# Substitutions in a minibinder against azurin

How can a helical protein hold on to a surface made largely of loops, where greasy side chains lie among backbone polar groups and charges? That was the problem at this site on azurin from the Bacteroidota/Chlorobiota group. Its methionines, alanines and aromatic rings offered nonpolar contact, while polar groups covered by a binder would need partners to replace water.

Target sequence: MLLASCGGGGGESKKDSSKDEGMKIEQKTQEKAEKDVPETVEITIEGDDQMKFNMKKIEVYEGQTVKLTLKHVGKMTKKAMGHNWVLLAKGVDKAAFGAEAAGMENGIENDHIPADRSEDIIAHTKLLGGGEETTIEFEAPEAGGYDFMCSFPGHYASMNGKFIVKKP

The starting binder had 64 residues and met the target with two helices: GEKELRDILMQYYFSKNYEKKLLEELEEEEDEEERKEKREMAKAMAQMMKMMRKFMKEMMKKLQ

Structure prediction before any mutation:
């Protein structure tokens, strides 16, 4: 693997002639990664009136700030075809999560995000109706594979995908 | 309003018809992975139907 790029306040890209052994090794590797990996990644994902996301896989790098925009590109109202984007922690059963979200007493008003599931959610948007959009920012979690889904009742089955966090 | 009611009704009947279709297909489906996918989709359609019925009931209550 080629040593990656490095940015940020440290100026790590220029420390190749530095004296420190451990930092130099980490900085040279991170320099190549940091130069190849921007601090922020911008992602736009769409949900439509056919209960589909327009992508099934999102890839980011550990250490990135993720700026994610969800667009509801359909015309249907929120109560009939609401969409959110929910990034689940590792190992969370999306069908079980979806069933709980669907059963919420005041689901629409609370974006179909169960309050008692906060430890299972890495990031989430609010619930959108047709023509709406929203943007969230969050730090990429530790490297690994995660599920994302829409938690509007019944949407978990067709509106899900993989969120892959790579090491730089 | 009127658009909201129309959308809710459309989704109710869509989910009802799709669930019925999936359940009929399950009677003849022999591939276990395909059967699992159809069962999950049928469950999802039932969740949608339940929610749409709830909204229709709420709208009838407001007419009183």
């Amino acid at each position: 693997m080629l040593l990656a790029s490095c940015g940020g306040g440290g100026g790590e890209s220029k420390k190749d002639s530095s004296k420190d052994e451990g930092m130099k090794i980490e900085q040279k590797t991170q320099e190549k990664a940091e130069k190849d990996v921007p601090e922020t990644v911008e992602i736009t994902i769409e949900g439509d009136d056919q209960m589909k996301f327009n992508m099934k896989k999102i890839e980011v790098y550990e250490g990135q700030t993720v700026k994610l925009t969800l667009k509801h590109v359909g015309k249907m109202t929120k109560k009939a075809m609401g969409h959110n984007w929910v990034l689940l922690a590792k190992g969370v059963d999306k069908a079980a999560f979806g069933a709980e979200a669907a059963g919420m007493e005041n689901g629409i008003e609370n974006d179909h995000i169960p309050a008692d599931r906060s430890e299972d959610i890495i990031a989430h948007t609010k619930l959108l109706g047709g023509g709406e959009e929203t943007t969230i920012e969050f730090e990429a979690p530790e490297a690994g594979g995660y599920d994302f889904m829409c938690s509007f009742p019944g949407h978990y089955a067709s509106m899900n995908g993989k969120f892959i966090v790579k090491k730089p | 309003g009127e658009k909201e009611l129309r959308d809710i009704l459309m989704q109710y009947y869509f989910s009802k018809n799709y669930e019925k279709k999936l359940l009929e297909e399950l009677e003849e489906e022999e591939d276990e992975e395909e059967r699992k996918e159809k069962r999950e989709m049928a469950k999802a359609m039932a969740q949608m139907m339940k929610m749409m019925r709830k909204f229709m009931k709420e709208m009838m209550k407001k007419l009183q």

All structures and outcomes here were computed, with designs judged at their predicted interfaces, and none was measured. Every substitution was made in the binder, on the best design so far.

## 1. p.Asp7Glu

The calculation strongly disfavored p.Asp7Glu. In helix 1, Asp7 had rested against target Met76 and hydrogen-bonded to the backbone and side chain of target Thr77. With glutamate, the binder could not be placed reliably. Since the charge was unchanged, the extra methylene probably carried the carboxylate past its partners.

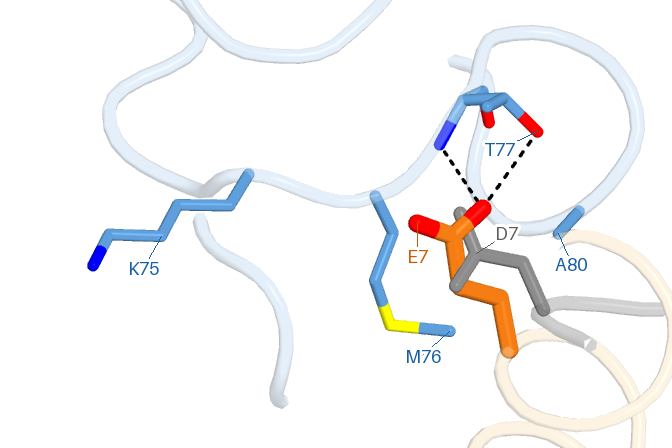
Binder p.Asp7Glu near target Met76 and Thr77, with the old side chain gray, the new one orange and target residues blue. These views use one predicted model apiece and draw its polar contacts as dashes; the text follows the consensus of the predictions, so the two can differ.

## 2. p.Met45Trp

Predicted affinity was far lower with p.Met45Trp. Met45, in helix 2, had lain against target Met51, and the variant yielded no trustworthy complex. A rigid indole may not fit where a flexible methionine did.

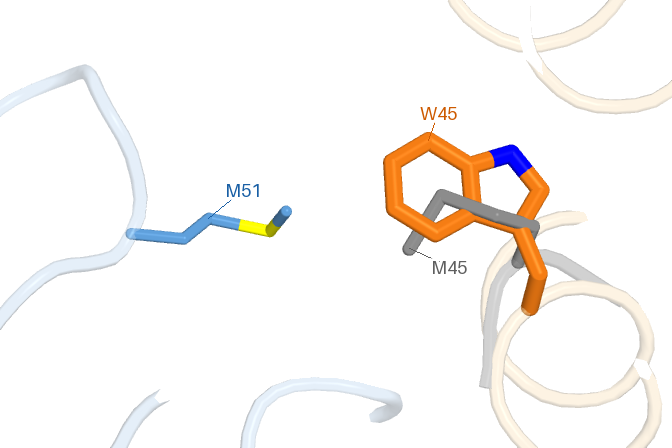
Binder p.Met45Trp, laid onto the earlier pose, beside target Met51.

## 3. p.Met51Tyr

The p.Met51Tyr variant ranked about level with the starting design and was not kept. The binder's Met51, in helix 2, had touched target Pro153. Tyrosine also reached target Ile108, His112 and Phe152, and hydrogen-bonded to that histidine. Elsewhere, binder Glu4 gained a salt bridge to target Lys79, and binder Met52 met target Phe152. Why these additions brought no gain was unclear.

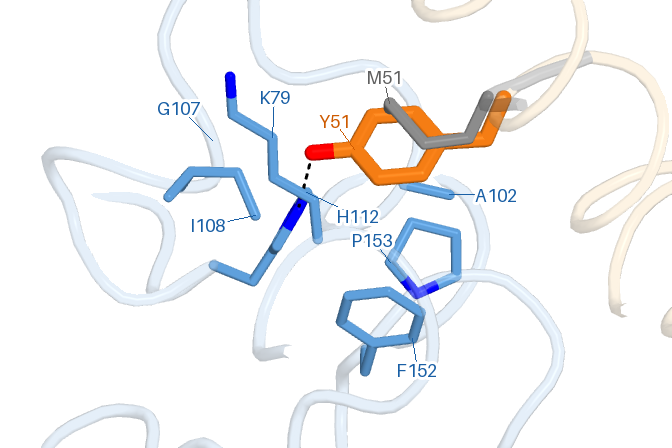
Binder p.Met51Tyr among target Ile108, His112, Phe152 and Pro153.

## 4. p.Lys3Leu

With p.Lys3Leu, the design ranked far worse. Lys3, early in helix 1, had donated a hydrogen bond to the backbone of target Lys75. A leucine side chain cannot do that, which may be why no dependable binding arrangement emerged.

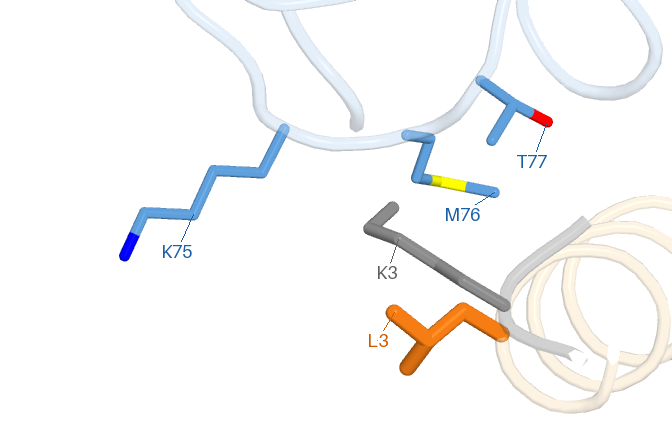
Binder p.Lys3Leu near target Lys75, Met76 and Thr77.

## 5. p.Met51Asp

Predicted affinity fell steeply for p.Met51Asp. The model no longer positioned the binder with confidence, so no new contacts could be read. Replacing the methionine beside target Pro153 with a short carboxylate presumably sacrificed nonpolar contact and put a charge where it was poorly solvated.

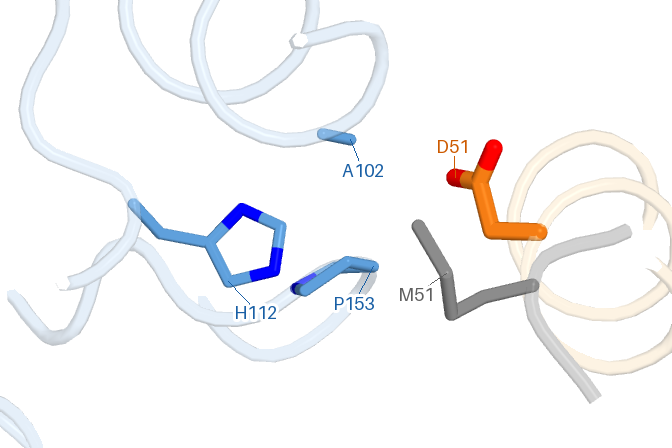
Binder p.Met51Asp, laid onto the earlier pose, near target Ala102, His112 and Pro153.

## 6. p.Ala44Ile

The substitution p.Ala44Ile was heavily disfavored by the calculation. Ala44, in helix 2, had sat against target Gly154 and Tyr156, and with isoleucine the docking became uncertain. Glycine lets a helix approach closely, so a branched side chain here plausibly held the surfaces apart.

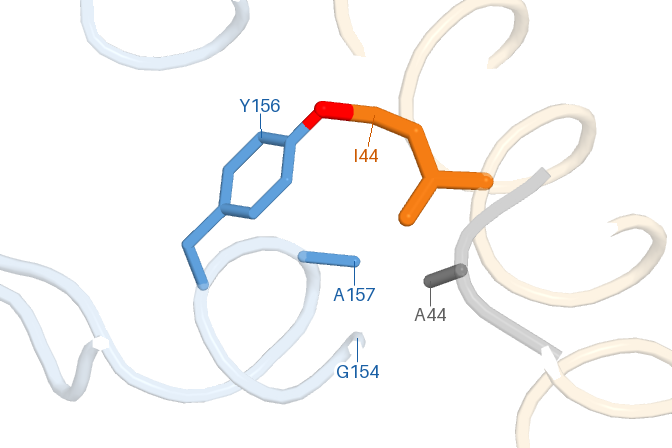
Binder p.Ala44Ile facing target Gly154, Tyr156 and Ala157.

## 7. p.Gln47His

The p.Gln47His variant ranked much worse. Gln47, in helix 2, had touched target Ala102 and hydrogen-bonded to the backbone of target Gly154. Histidine gave no reliable complex. Its ring can also form hydrogen bonds, but perhaps could not match the reach and flexibility of glutamine.

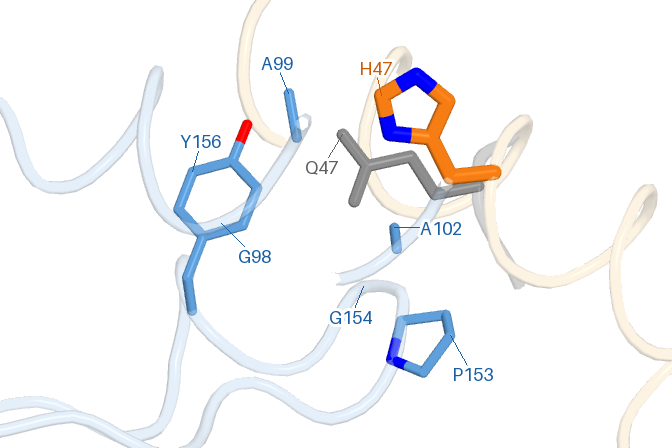
Binder p.Gln47His near target Ala99, Ala102 and Gly154.

## 8. p.Phe14Met

Predicted affinity was lower with p.Phe14Met. Phe14, in helix 1, had only grazed target Met51, whereas methionine contacted target Gln50 and Met81. The binder also gained links from Glu4 to target Lys79, Gln11 to the target Ala80 backbone, and Met48 to target Gly154.

However, binder Asp7 lost its hydrogen bond to the side chain of target Thr77, binder Gln47 lost its bond to target Gly154, and binder Gln11 left target Met76. Those losses apparently outweighed the gains.

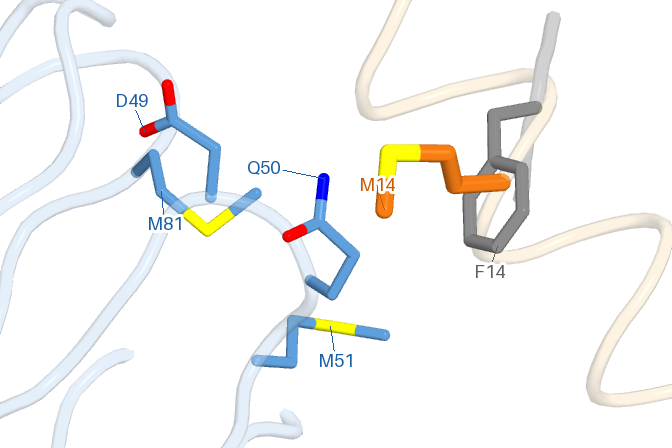
Binder p.Phe14Met near target Gln50, Met51 and Met81.

## 9. p.Met41Leu

Though chemically conservative, p.Met41Leu ranked far worse. Met41, in helix 2, had spanned target Ala157 and Ser158, but leucine reached only the alanine. On the other helix, Gln11 lost touch with target Met76 and Ala80, suggesting that the shorter, branched side chain altered how the whole binder sat.

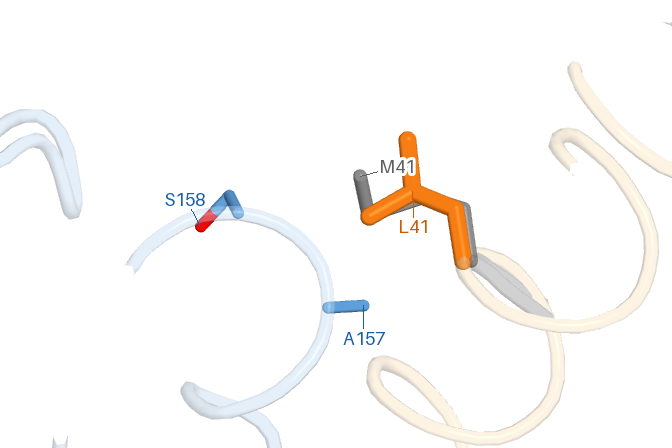
Binder p.Met41Leu beside target Ala157 and Ser158.

## 10. p.Lys54Glu

The charge reversal p.Lys54Glu was strongly disfavored by the calculation. Lys54, in helix 2, had hydrogen-bonded to the backbone of target Glu105. Glutamate made no lasting contact; it could not donate that bond and may have been repelled by the target's carboxylate.

Binder Glu40 and Gln47 also lost their hydrogen bonds to target Tyr156 and Gly154, and binder Gln11 left target Met76. A salt bridge from binder Glu4 to target Lys79, and contacts from binder Met45 and Met48 to target Gly154, did not compensate.

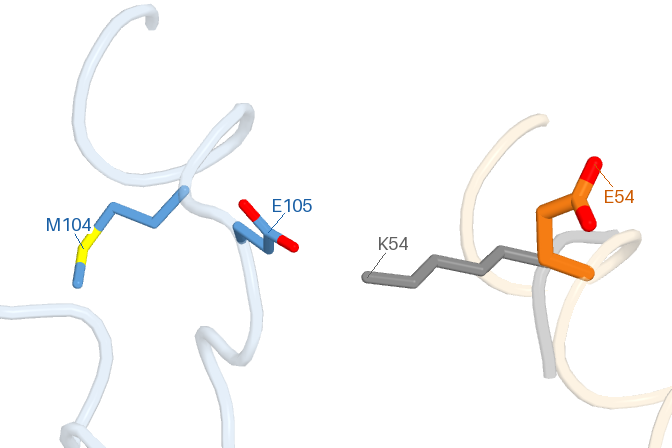
Binder p.Lys54Glu near target Met104 and Glu105.

## 11. p.Met41Val

Predicted affinity was much lower for p.Met41Val, and the binder's placement was unresolved. Valine is shorter still than leucine and less suited to a helix. Together, the two variants suggested that covering target Ala157 and Ser158 took a long, unbranched side chain.

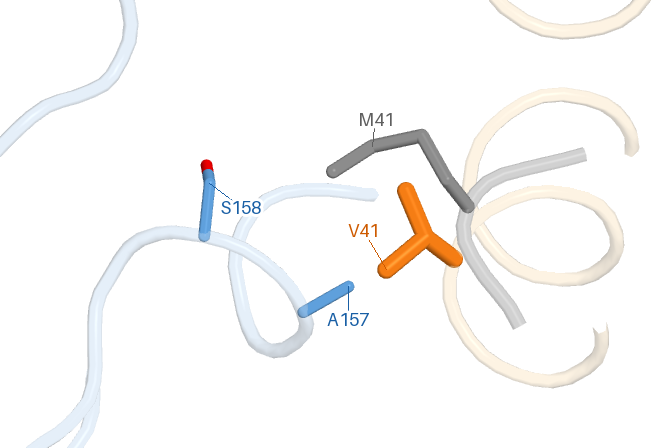
Binder p.Met41Val beside target Ala157 and Ser158.

## 12. p.Gln11Met

The calculation favored p.Gln11Met, which became the best design so far. Gln11, in helix 1, had leaned on target Met76 and Ala80. Methionine kept those contacts and added target Met81, while binder Met52 picked up target Phe152. A thioether likely suited these nonpolar neighbors better than an amide, which is costly to strip of water.

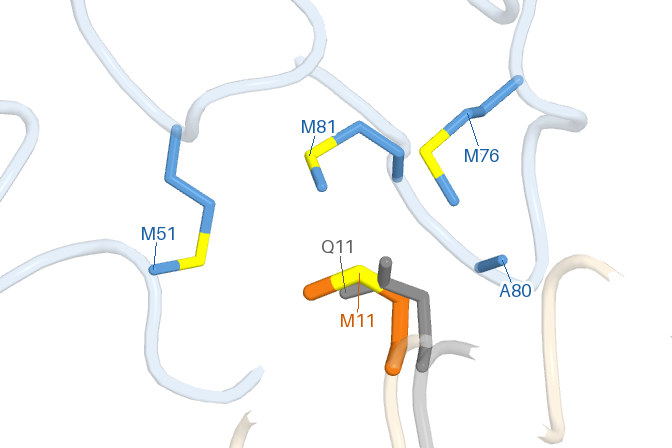
Binder p.Gln11Met among target Met51, Met76, Ala80 and Met81.

## 13. p.Asp7Thr

On the new Met11 background, p.Asp7Thr ranked far worse. Aspartate's contacts with target Met76 and Thr77 gave way to an unreliable model. With a longer acid and a neutral hydroxyl both disfavored, this loop seemed to need aspartate's particular combination of length and chemistry.

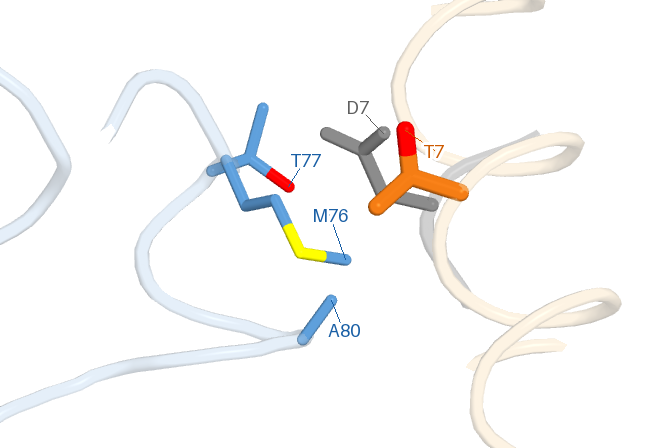
Binder p.Asp7Thr, laid onto the earlier pose, near target Met76, Thr77 and Ala80.

## 14. p.Lys3Arg

Predicted affinity was essentially unchanged by p.Lys3Arg, so lysine stayed. Lys3 had hydrogen-bonded to the backbone of target Lys75 and touched target Thr77, while arginine merely brushed target Lys75. That hydrogen bond therefore looked dispensable, and the earlier leucine result may instead have reflected the loss of a long, positively charged side chain.

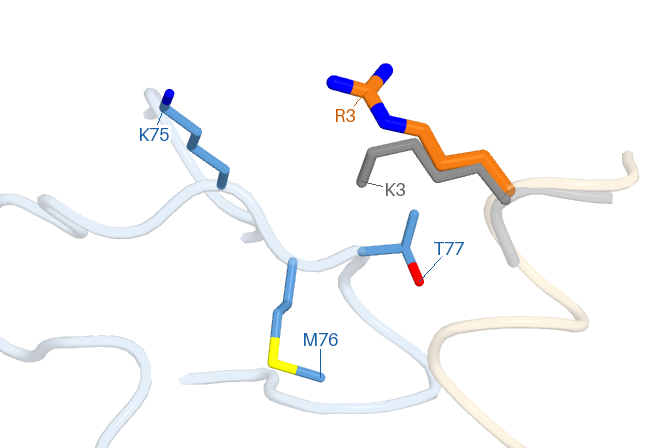
Binder p.Lys3Arg near target Lys75, Met76 and Thr77.

## 15. p.Ala44Tyr

The calculation disfavored p.Ala44Tyr by a wide margin. As with isoleucine, no credible complex was obtained. Both results pointed to a gap beside target Gly154 and Tyr156 that admitted alanine's methyl group but little more.

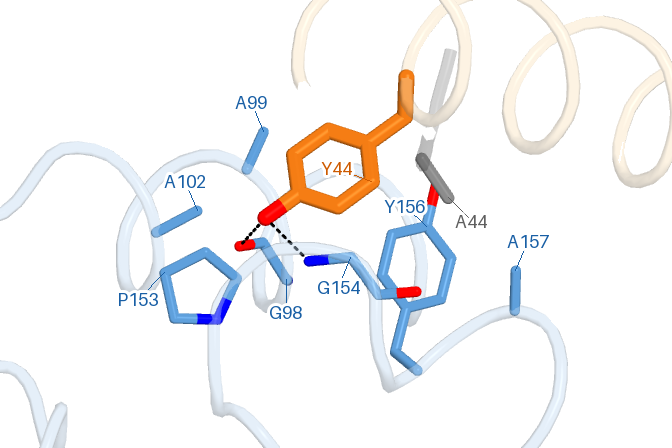
Binder p.Ala44Tyr near target Pro153, Gly154, Tyr156 and Ala157.

## 16. p.Glu4Ile

With p.Glu4Ile, predicted affinity dropped sharply. Glu4, in helix 1, had only skimmed target Thr77 and Lys79, and isoleucine actually settled against that threonine. The contacts alone did not explain the drop, though removing a negative charge near target Lys79 may have contributed.

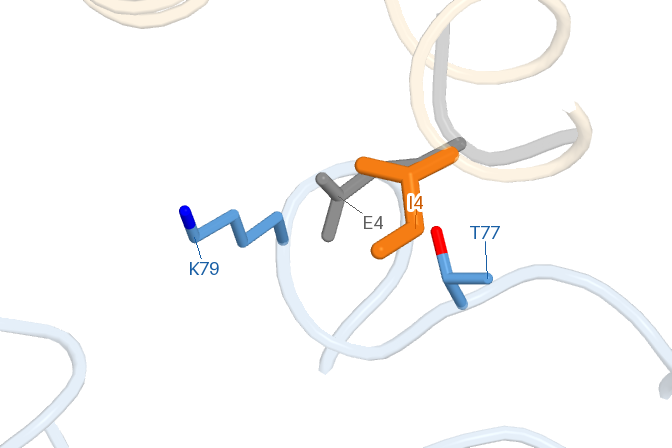
Binder p.Glu4Ile near target Thr77 and Lys79.

## 17. p.Met51Tyr

Tried again with Met11 present, p.Met51Tyr ranked better and was carried forward. Where methionine had touched only target Pro153, tyrosine lay against target His112, Phe152 and Pro153 and hydrogen-bonded to the histidine. Binder Gln47 lost its contact with target Ala102.

An aromatic ring was a plausible match for this cluster of rings. Yet similar contacts had brought no gain in variant 3, so the benefit seemed to depend on Met11, for reasons the contacts did not reveal.

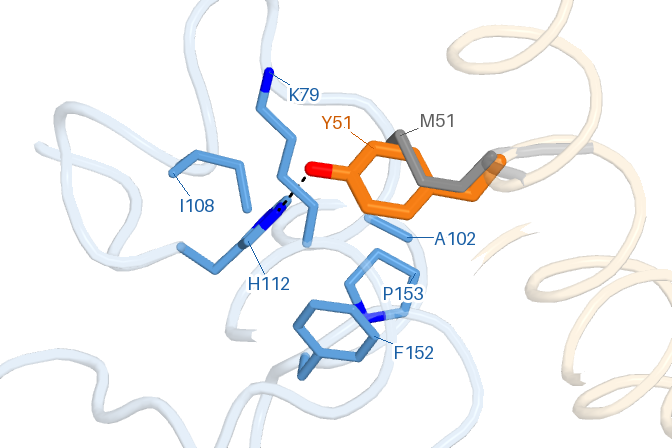
Binder p.Met51Tyr near target Ala102, His112, Phe152 and Pro153.

## 18. p.Glu40Asp

The p.Glu40Asp variant ranked worse. Glu40, in helix 2, had hydrogen-bonded to target Tyr156 through both its backbone and its side chain. Aspartate retained only the backbone bond, probably because its carboxylate fell short.

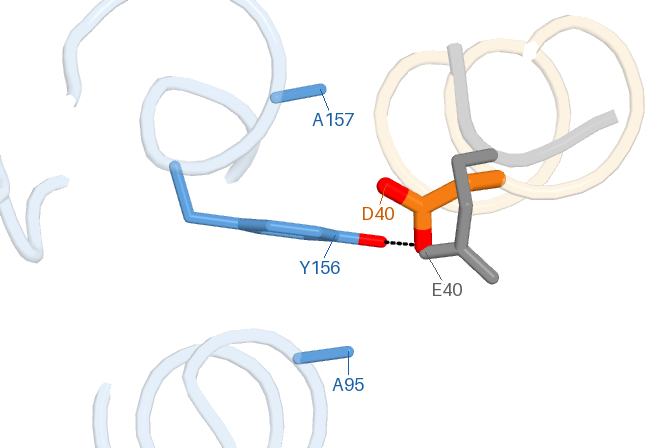
Binder p.Glu40Asp near target Ala95, Tyr156 and Ala157.

## 19. p.Lys50Ala

Predicted affinity was higher with p.Lys50Ala, and it was kept. Neither lysine nor alanine at this helix 2 position made persistent contact with the target. Nearby, binder Gln47 gained contact with target Ala99, while binder Phe55 lost target Ile108. The effect was presumably indirect, perhaps through alanine's high helix propensity or the removal of a positive charge.

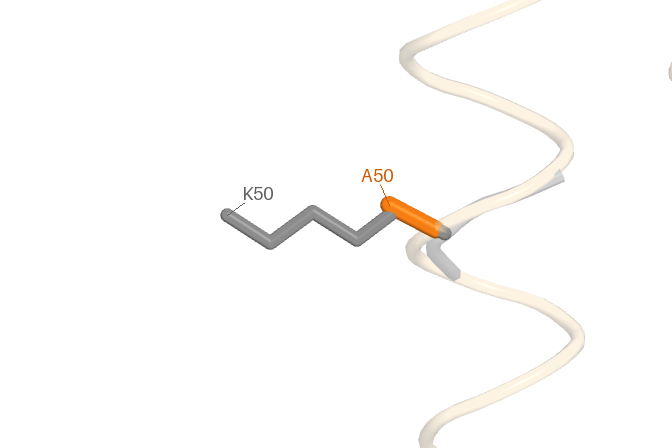
Binder p.Lys50Ala, with no target residue close enough to be drawn.

## The final design

The best design overall carried p.Gln11Met/p.Lys50Ala/p.Met51Tyr. It ranked far better than the start, and its interface was predicted with confidence.

Final sequence: GEKELRDILMMYYFSKNYEKKLLEELEEEEDEEERKEKREMAKAMAQMMAYMRKFMKEMMKKLQ

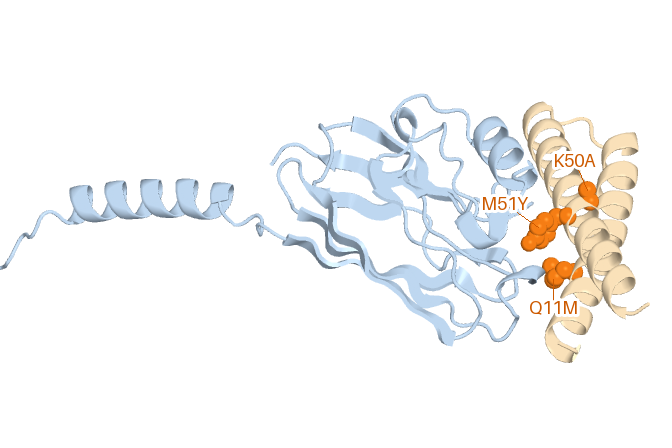
The final complex, with the target pale blue, the binder pale orange and side chains differing from the start as orange spheres.

## What this target wants from a binder

On helix 1, the predictions favored Asp7 for hydrogen bonding to target Thr77, flanked by a positive residue at position 3 and by Glu4, which formed a salt bridge with target Lys79 in the final model. They preferred nonpolar Met11 against target Met76, Ala80 and Met81, and aromatic Phe14 beside target Met51.

On helix 2, they favored Glu40 reaching target Tyr156, small Ala44 against target Gly154, and flexible methionines at positions 41 and 45. Binder Tyr51 suited target His112, Phe152 and Pro153 once Met11 was present, and alanine was preferred at the noncontacting position 50. Binder Gln47 and Lys54 outranked their replacements, although their hydrogen bonds, like that of Tyr51, were absent from the final model. Binder Met48, Met52 and Phe55 added nonpolar contact but were never varied.

The calculation disfavored bulk at binder positions 44 and 45, branching at 41, acids at 51 and 54, aliphatic residues at 3 and 4, and changes in the reach of Asp7 or Glu40. Additional contacts alone did not reliably raise predicted affinity.